The target was rhodocoxin from Betaproteobacteria: MPTIHYILKDGTTREVDAKIGASVMETAIRGNVRGIDAECGGCCSCATCHVYVDDAFADLLPPPDDMESALLDAVAAERRPHSRLSCQLSVTAAFDGLRVRIPETQA

The starting binder was an antibody Fv: VH: EVHLVESGGALVKPGGSLKLSCAASGFTFSRFMMSWVRQTPDKRLEWVATIFPHGSLTYYPDSVKGQFTISRDNAKNTLYLQMSSLKSEDTAMYYCSIRGGYQLDYWGQGTSVTVSS VL: DVLMTQTPLSLPVSLGDQASISCKSSQSLLSSNGNTRLEWYLQKPGQSPKLLVYKVSNLYSGVPDRFSGSGSGTDFTLKISRVEAEDLGTYYCFQSLKFPLAFGGGTKLEIK

Predicted complex (target, then binder):
């Protein structure tokens, strides 16, 4: 199973084993990772699951589509070049070791 | 607990206008795109409008474009649908909705609009 | 515009039967981010629609595992392995990839 690394606001890292096909958001909720809100349903309808993808992994991920990109303009924290909605990142085997940084706020 | 409550449905004559409201609670309303969906008497579901969180981006199908206006007041957690030049084809139950996945799918109970002479 | 075609329009069953509902889209629902934006809803009599399945095959919270979604691209299927009375109602597929958003025409699951 791929392991996802969440860098929390305080700088600590949480590692959670992910199932292929689950989202990075769903994996965080299952692993009780703080700072990703449970409000997001995963249908690209909200801006509450924002993460920053580590630069080393950015090219491994498919780019955001137009719907995700429009929602990223509505996130509470600063949108950056490697901002993603974690509900839109469906885990593949290539995600093993993926590092994401949790923003200061989701609201 | 998420709640969506539609109101403002009525019987109106053709050519009339009506404004629907949807009061939202139990979630961070200002962070969600919101939609209106209608169900006609034959039970077909039709998407009729979507508004993005900041309110400046809206979408409509051609069937209601220029006739319906979706808007939101994030300070009041309220979604609106302004309907004008109403036709008999606009007779339906109108729902406001958040279409979610994992843990968030909510539709209100609907508000009924009847357009009849 | 993306057209959504559901078949059959009516599906009479006996309790315990397997049921299968088809949904076809006029364009691929595969997003550039790798997600396929196809959802299934159930509307029971007298209720608002409720989500059953998102992203083709993911069951919404509280949906029993006798439901399964499958498909890719333009062809999608919802299956119920053993129909129970609580499953009766009208099923709708829905695409959320491109505006205008669109539902399928519905499939009424009813007792023979």
């Amino acid at each position: 199973m791929p392991t996802i690394h969440y860098i929390l606001k305080d700088g600590t890292t949480r590692e959670v084993d992910a199932k292929i096909g689950a989202s990075v958001m769903e994996t965080a909720i299952r692993g009780n990772v703080r700072g990703i809100d449970a409000e997001c349903g995963g249908c690209c309808s909200c801006a509450t699951c924002h993460v920053y993808v580590d630069d080393a992994f950015a090219d491994l991920l498919p780019p955001p589509d137009d719907m995700e990109s429009a929602l990223l303009d509505a996130v509470a924290a600063e949108r950056r070049p490697h901002s993603r909605l974690s509900c839109q990142l469906s885990v593949t085997a290539a995600f093993d070791g993926l590092r994401v940084r949790i923003p200061e706020t989701q609201a | 607990e998420v709640h969506l409550v539609e109101s403002g449905g009525a019987l109106v004559k053709p050519g009339g206008s009506l404004k629907l409201s949807c009061a939202a609670s139990g979630f961070t309303f200002s962070r969600f795109m919101m939609s209106w969906v209608r169900q006609t008497p034959d039970k077909r579901l039709e998407w009729v409008a979507t508004i993005f969180p900041h309110g400046s981006l809206t979408y409509y199908p051609d069937s209601v474009k220029g006739q319906f206006t979706i808007s939101r007041d994030n300070a009041k957690n309220t979604l609106y649908l302004q309907m004008s030049s109403l036709k008999s084809e606009d007779t339906a139950m109108y729902y406001c909705s958040i279409r979610g996945g994992y843990q968030l799918d909510y539709w209100g109970q609907g508000t009924s609009v009847t357009v009849s002479s | 515009d993306v057209l959504m075609t559901q078949t059959p329009l009516s599906l009479p069953v006996s309790l315990g039967d397997q049921a299968s509902i088809s949904c076809k889209s006029s364009q691929s629902l595969l997003s550039s981010n790798g997600n396929t934006r196809l959802e299934w809803y159930l509307q029971k009599p007298g209720q608002s629609p409720k989500l059953l399945v998102y992203k083709v095959s993911n069951l919404y919270s509280g949906v029993p595992d006798r439901f399964s979604g499958s498909g890719s691209g333009t062809d999608f299927t919802l299956k119920i392995s053993r129909v129970e009375a609580e499953d009766l109602g009208t099923y709708y597929c829905f695409q959320s990839l491109k505006f205008p958003l669109a539902f399928g025409g519905g499939t009424k699951l009813e007792i023979k």

Binder residues carry H: for the heavy chain or L: for the light chain, and target residues have no prefix. Numbering is sequential along each chain. All structures and binding outcomes here were predicted by computation, not measured.

The site combined a glycine- and cysteine-rich loop around E39 to T48 with a helical patch containing M67, A70, L71 and A74. Initially, CDR-H1 and CDR-H3 met the loop, while CDR-H2 covered the helical patch. CDR-L1 reached a polar flank that included D65, Q88 and S90.

## Step 1: CDR-H3 and CDR-L3

H:L104A/L:S96Y changed a leucine that grazed E39 and a serine that grazed M67. The result was a better predicted binder and became the working design. H:A104 had no stable contact, and L:Y96 only brushed C43 and M67. H:R99 gained a hydrogen bond to the C43 backbone, while H:Y102 lost its backbone bond to G41. The benefit may have come indirectly, through the loops resettling.

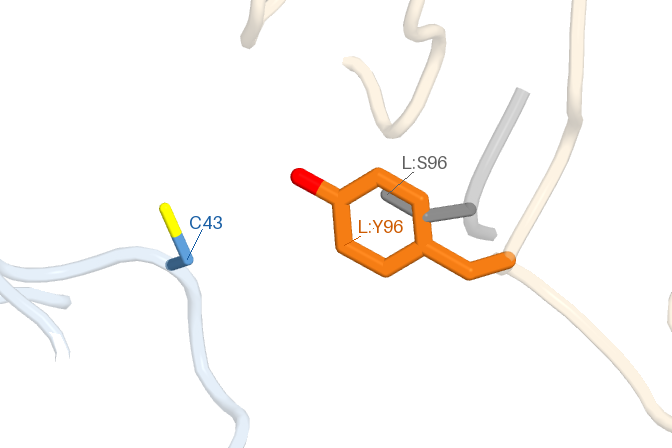
L:S96Y is shown beside C43, with the old side chain gray, the new one orange and the target blue. Only one of the repeated predictions is pictured each time, with dashes for its possible hydrogen bonds; the description keeps to bonds found in a majority of the models.

## Step 2: CDR-H1

H:F27I/H:F32W replaced two phenylalanines, the first skimming E39 and the second resting against E39, C40 and C46. This made a poorer predicted binder and was dropped. H:W32 hydrogen-bonded to E39 and lay against S45 and C46, but H:M33 lost M67 and L:S31 lost D65. The larger ring may have shifted the binder at the expense of those contacts.

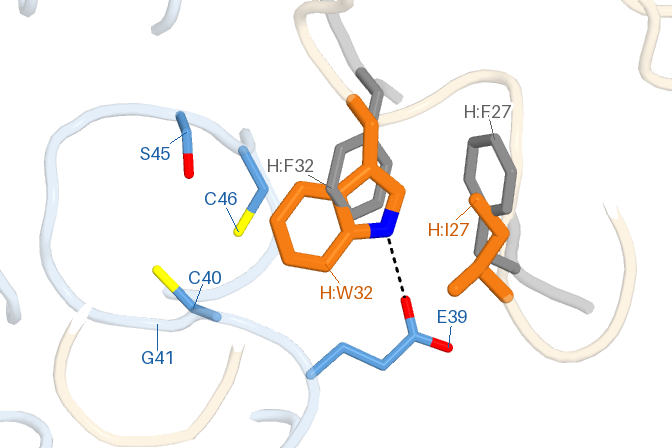
H:F32W and H:F27I are shown with E39, C40, G41, S45 and C46.

## Step 3: CDR-H3 and CDR-L3

Before H:R99K/L:F99G, the arginine hydrogen-bonded to C43 and S45, and the phenylalanine covered M67. The variant, a poorer predicted binder, was set aside. H:K99 kept its backbone bond to S45 but merely leaned on C43, and L:G99 made no lasting contact. L:S31 also lost D65. Either the missing hydrogen bonds or the uncovered methionine could explain the decline.

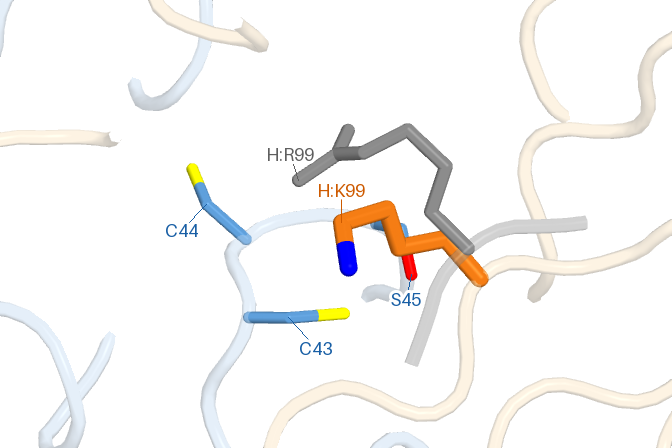
H:R99K appears with C43, C44 and S45.

## Step 4: CDR-H2

H:F52I/H:H54T altered a phenylalanine lying on A70 and L71 and a histidine lying on A74. The pair gave a better predicted binder and was carried forward. H:I52 spanned A70, D73 and A74, H:T54 retained A74, and H:M33 reached L71, although CDR-H1 gave up backbone bonds to E39 and A47. Smaller, branched side chains probably fitted this alanine-bearing surface more closely.

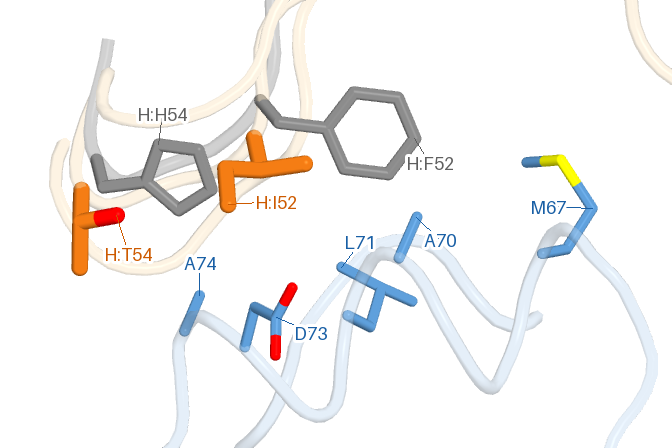
H:F52I and H:H54T are drawn with M67, A70, L71, D73 and A74.

## Step 5: CDR-H2, CDR-L1 and CDR-L3

In H:Y59S/L:S32E/L:L97F, the outgoing tyrosine had touched A70, the serine P62 and the P63 backbone, and the leucine D65. A far poorer predicted binder resulted, and the working design stood. H:S59 lost A70, L:E32 kept only P62, and L:F97 scarcely reached D65 or M67. L:N33 also traded Q88 for other partners. Lost packing and added negative charge near an acidic stretch were both plausible causes.

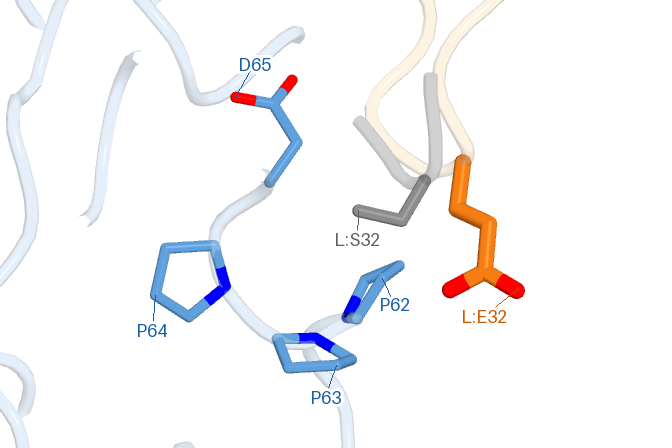
L:S32E is shown with P62, P63, P64 and D65.

## Step 6: CDR-H1, CDR-L1 and CDR-L3

The edits were H:M33V/L:N35Q/L:L97H. The methionine had bridged S45, M67 and L71, the asparagine had brushed S90, and the leucine had rested on D65. This was a much poorer predicted binder and was not kept. L:Q35 hydrogen-bonded to S90 and the C87 backbone, but H:V33 fell short of M67, L:H97 left D65, and H:R31 lost salt bridges to D37 and E39. Those losses apparently outweighed the new bonds.

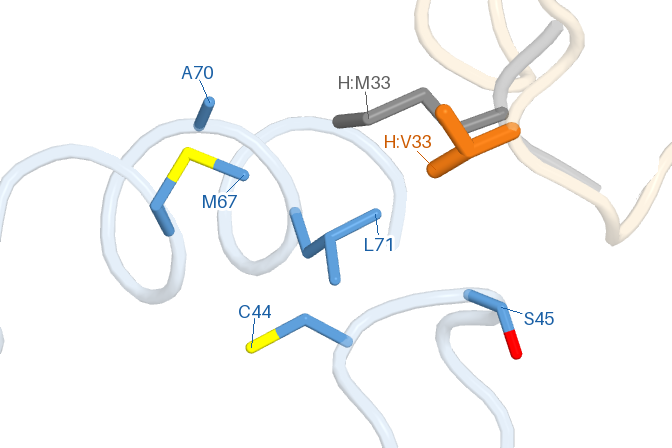
H:M33V appears with C44, S45, M67, A70 and L71.

## Step 7: CDR-H1 and CDR-L1

H:M33A/L:S32K changed the same bridging methionine and the serine beside P62 and P63. The variant was discarded as a far poorer predicted binder. It could not be placed reliably on the target, so its contacts were unknown. Alanine's short reach was one possible cause, though the lysine may have contributed.

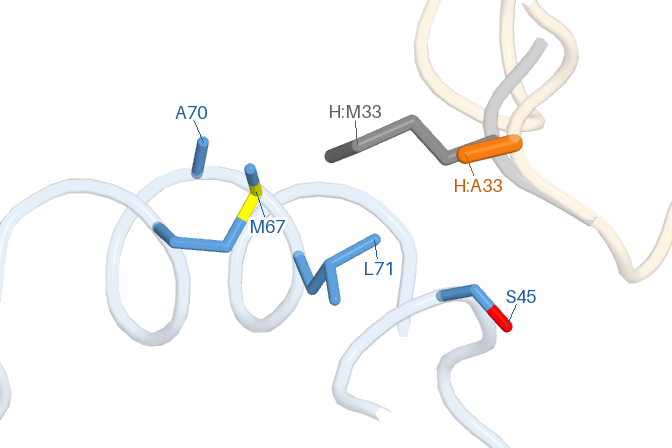
H:M33A is shown with S45, M67, A70 and L71.

## Step 8: CDR-H2 and CDR-L3

H:Y59N/L:L101E replaced the tyrosine on A70 and a leucine at the edge of M67. It yielded a poorer predicted binder, leaving the working design unchanged. H:N59 had no consistent contact, L:E101 pressed against M67, and H:R31 again lost its salt bridges. A carboxylate was probably an unsuitable neighbor for nonpolar methionine, and losing the ring over A70 may also have mattered.

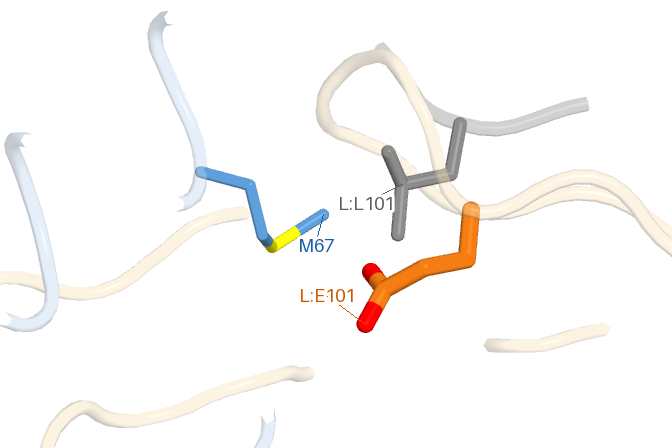
L:L101E is drawn beside M67.

## Step 9: CDR-H2 and CDR-L3

H:L57I/L:K98H involved a leucine against D73 and a lysine in marginal contact with D66. The edited Fv was a poorer predicted binder and was dropped. Both new residues kept their predecessors' contacts, while H:R31 added A107 and H:F32 added C46. The contacts did not explain this result.

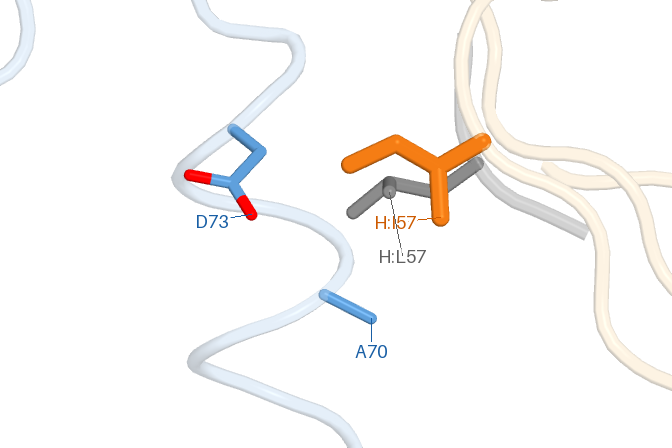
H:L57I appears with A70 and D73.

## Step 10: CDR-H2 and CDR-H3

H:Y59D/H:A104L exchanged the tyrosine on A70 and restored leucine where alanine now grazed C43. Together they made a far poorer predicted binder, and neither was retained. No dependable bound arrangement emerged. Aspartate may have been unwelcome near the helix bearing D73, and the reversal may have undone a benefit of step 1.

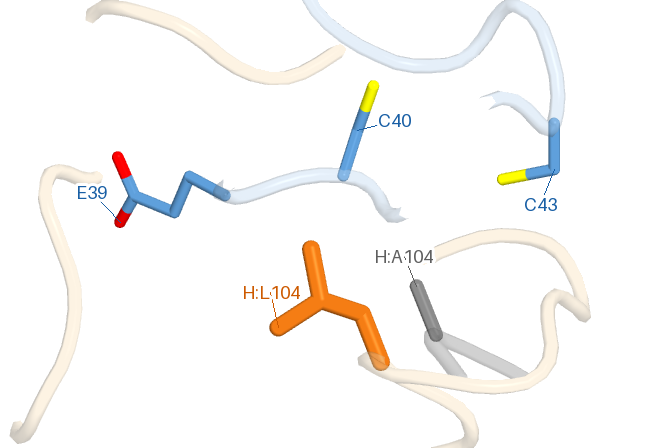
H:A104L is shown with E39, C40 and C43.

## Step 11: CDR-H2

Before H:I52H/H:P53N, the isoleucine covered A70, D73 and A74, and the proline covered L71 and A74. The outcome was a much poorer predicted binder, which was set aside. Its position on the target was uncertain. Polar side chains probably suited this largely nonpolar patch badly, and removing proline may have loosened the loop.

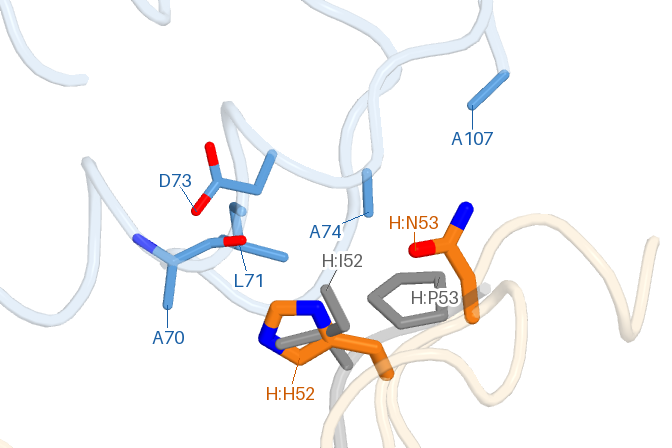
H:I52H and H:P53N are drawn with A70, L71, D73, A74 and A107.

## Step 12: CDR-H1 and CDR-H3

H:M33A/H:G100S/H:Y102F changed the bridging methionine, a glycine skimming C43 and S45, and a tyrosine lying along G41 to C43. This far poorer predicted binder was not adopted. H:A33 kept the backbone bond to S45 but none of the packing. H:S100 remained marginal, and H:F102 touched only G41, losing the tyrosine's hydrogen bond to the G42 backbone. As in steps 6 and 7, shortening H:M33 was a likely contributor.

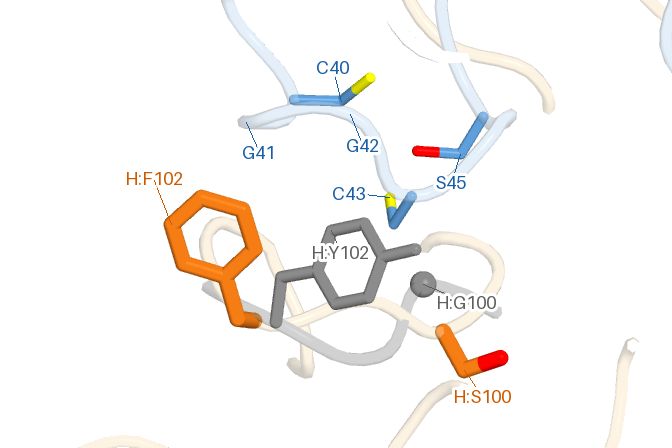
H:Y102F and H:G100S appear with C40, G41, G42, C43 and S45.

## Step 13: CDR-H1, CDR-L1 and CDR-L2

The edits were H:T28V/L:R37Y/L:V56A. The threonine had hydrogen-bonded to E39, and the valine had no regular target contact. The arginine had touched C44, salt-bridged D65 and hydrogen-bonded to Q88. This proved a better predicted binder and became the working design. L:Y37 kept only the Q88 bond, H:V28 grazed E39, and L:A56 stayed off the target. With contacts lost rather than gained, the improvement had no evident explanation.

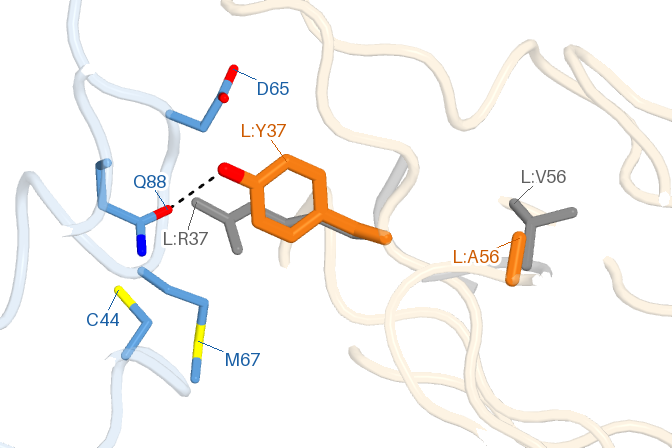
L:R37Y and L:V56A are shown with C44, D65, M67 and Q88.

## Step 14: CDR-H1 and CDR-H3

H:F32H/H:M33H/H:G101I replaced the phenylalanine on E39 and C40, the bridging methionine, and a glycine lightly touching C40 and C43. The working design stayed, since this was a far poorer predicted binder. No trustworthy complex was obtained. The histidines may have spoiled nonpolar packing, or isoleucine may have crowded the target loop.

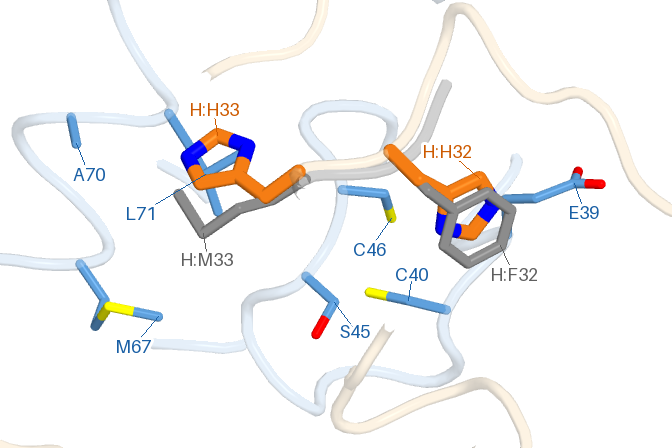
H:M33H and H:F32H, with the variant overlaid on the earlier design's pose, appear with E39, C40, S45, C46, M67, A70 and L71.

## Step 15: CDR-H3 and CDR-L1

H:G101N/L:S31D/L:Y37D altered the glycine near C40 and C43, the serine bonded to D65 and the tyrosine bonded to Q88. It produced a much poorer predicted binder and was discarded. H:N101 only brushed the loop, L:D37 lost Q88, and L:D31 brought its negative charge close to D65. Repulsion probably contributed, despite new hydrogen bonds from L:S32 to P63 and D65.

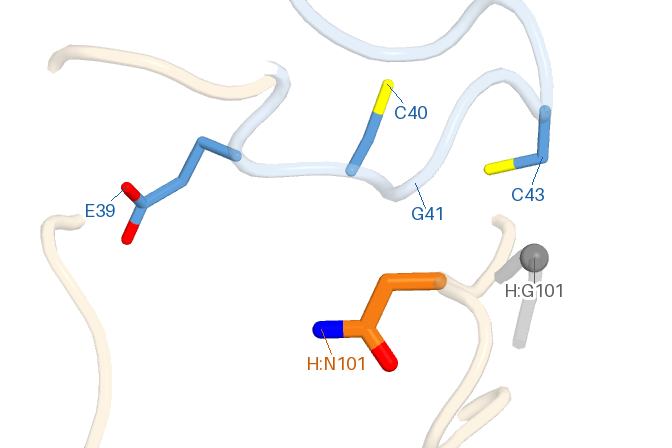
H:G101N is drawn with E39, C40, G41 and C43.

## Step 16: CDR-H3 and CDR-L1

H:Y102W/L:S31R changed the tyrosine resting on G41 and the serine bonded to D65. The variant was a far poorer predicted binder and was not kept. H:W102 added I29 and a hydrogen bond to the A38 backbone, and L:R31 salt-bridged D65. However, L:L97 lost D65 and L:F99 lost its backbone bond to D66, suggesting that the added bulk displaced CDR-L3.

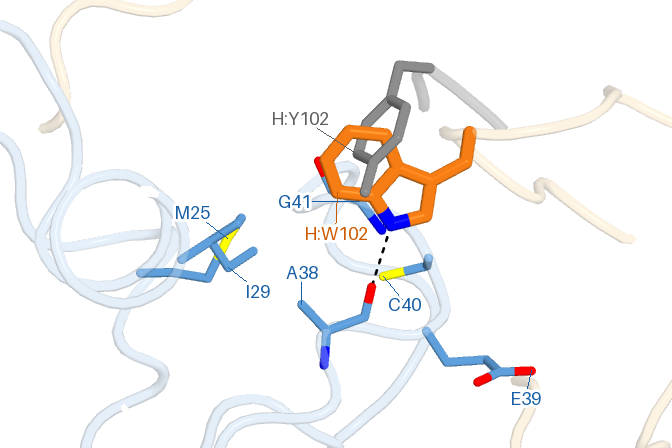
H:Y102W is shown with M25, I29, A38, E39, C40 and G41.

## The resulting design

The best design came from step 13: VH: EVHLVESGGALVKPGGSLKLSCAASGFVFSRFMMSWVRQTPDKRLEWVATIIPTGSLTYYPDSVKGQFTISRDNAKNTLYLQMSSLKSEDTAMYYCSIRGGYQADYWGQGTSVTVSS VL: DVLMTQTPLSLPVSLGDQASISCKSSQSLLSSNGNTYLEWYLQKPGQSPKLLVYKASNLYSGVPDRFSGSGSGTDFTLKISRVEAEDLGTYYCFQYLKFPLAFGGGTKLEIK

It combined H:T28V/H:F52I/H:H54T/H:L104A with L:R37Y/L:V56A/L:S96Y. It was a far better predicted binder than the starting Fv, and its interface was modelled with confidence.

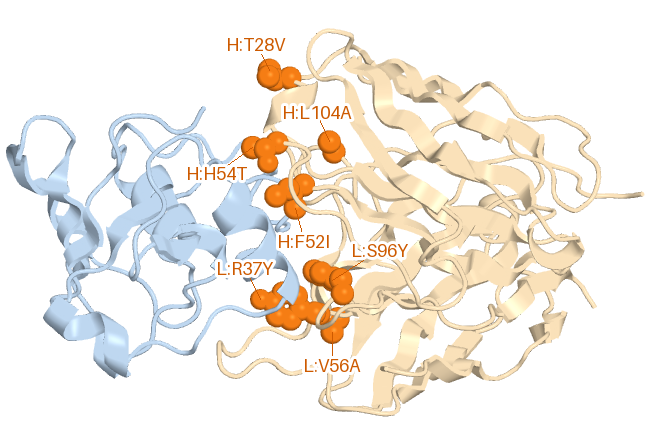
The whole final complex is shown with the target pale blue, the binder pale orange and side chains that differ from the start as orange spheres.

## What this target wants

Edits always came in groups, so preferences at single positions are inferences.

Over the helical patch, the predictions favored largely nonpolar coverage. H:M33 bonded to S45 through its backbone while its long side chain reached M67 and L71, and every variant replacing it was a far poorer predicted binder. Compact H:I52, H:P53 and H:T54 suited the surface around A74, with H:L57 on D73 and aromatic H:Y59 on A70. L:F99 and L:L101 supplied hydrophobic cover for M67.

At the cysteine-rich loop, the favored arrangement had H:R31 paired with D37 and E39, H:F32 against E39 and C40, H:R99 bonded to C43 and S45, and H:Y102 on G41. Small residues were preferred at H:G100, H:G101 and H:A104.

On the polar flank, the predictions favored neutral hydrogen-bonding groups: L:S31 for D65, L:N33 and L:Y37 for Q88, and L:N35 for S90, with L:L97 resting against D65.

The predictions argued against charge of either sign at L:S31 or L:S32, a carboxylate beside M67, small polar replacements for H:Y59, and larger rings at H:F32 or H:Y102. They favored preserving the fit across loop and helix over adding a hydrogen bond or salt bridge at its expense.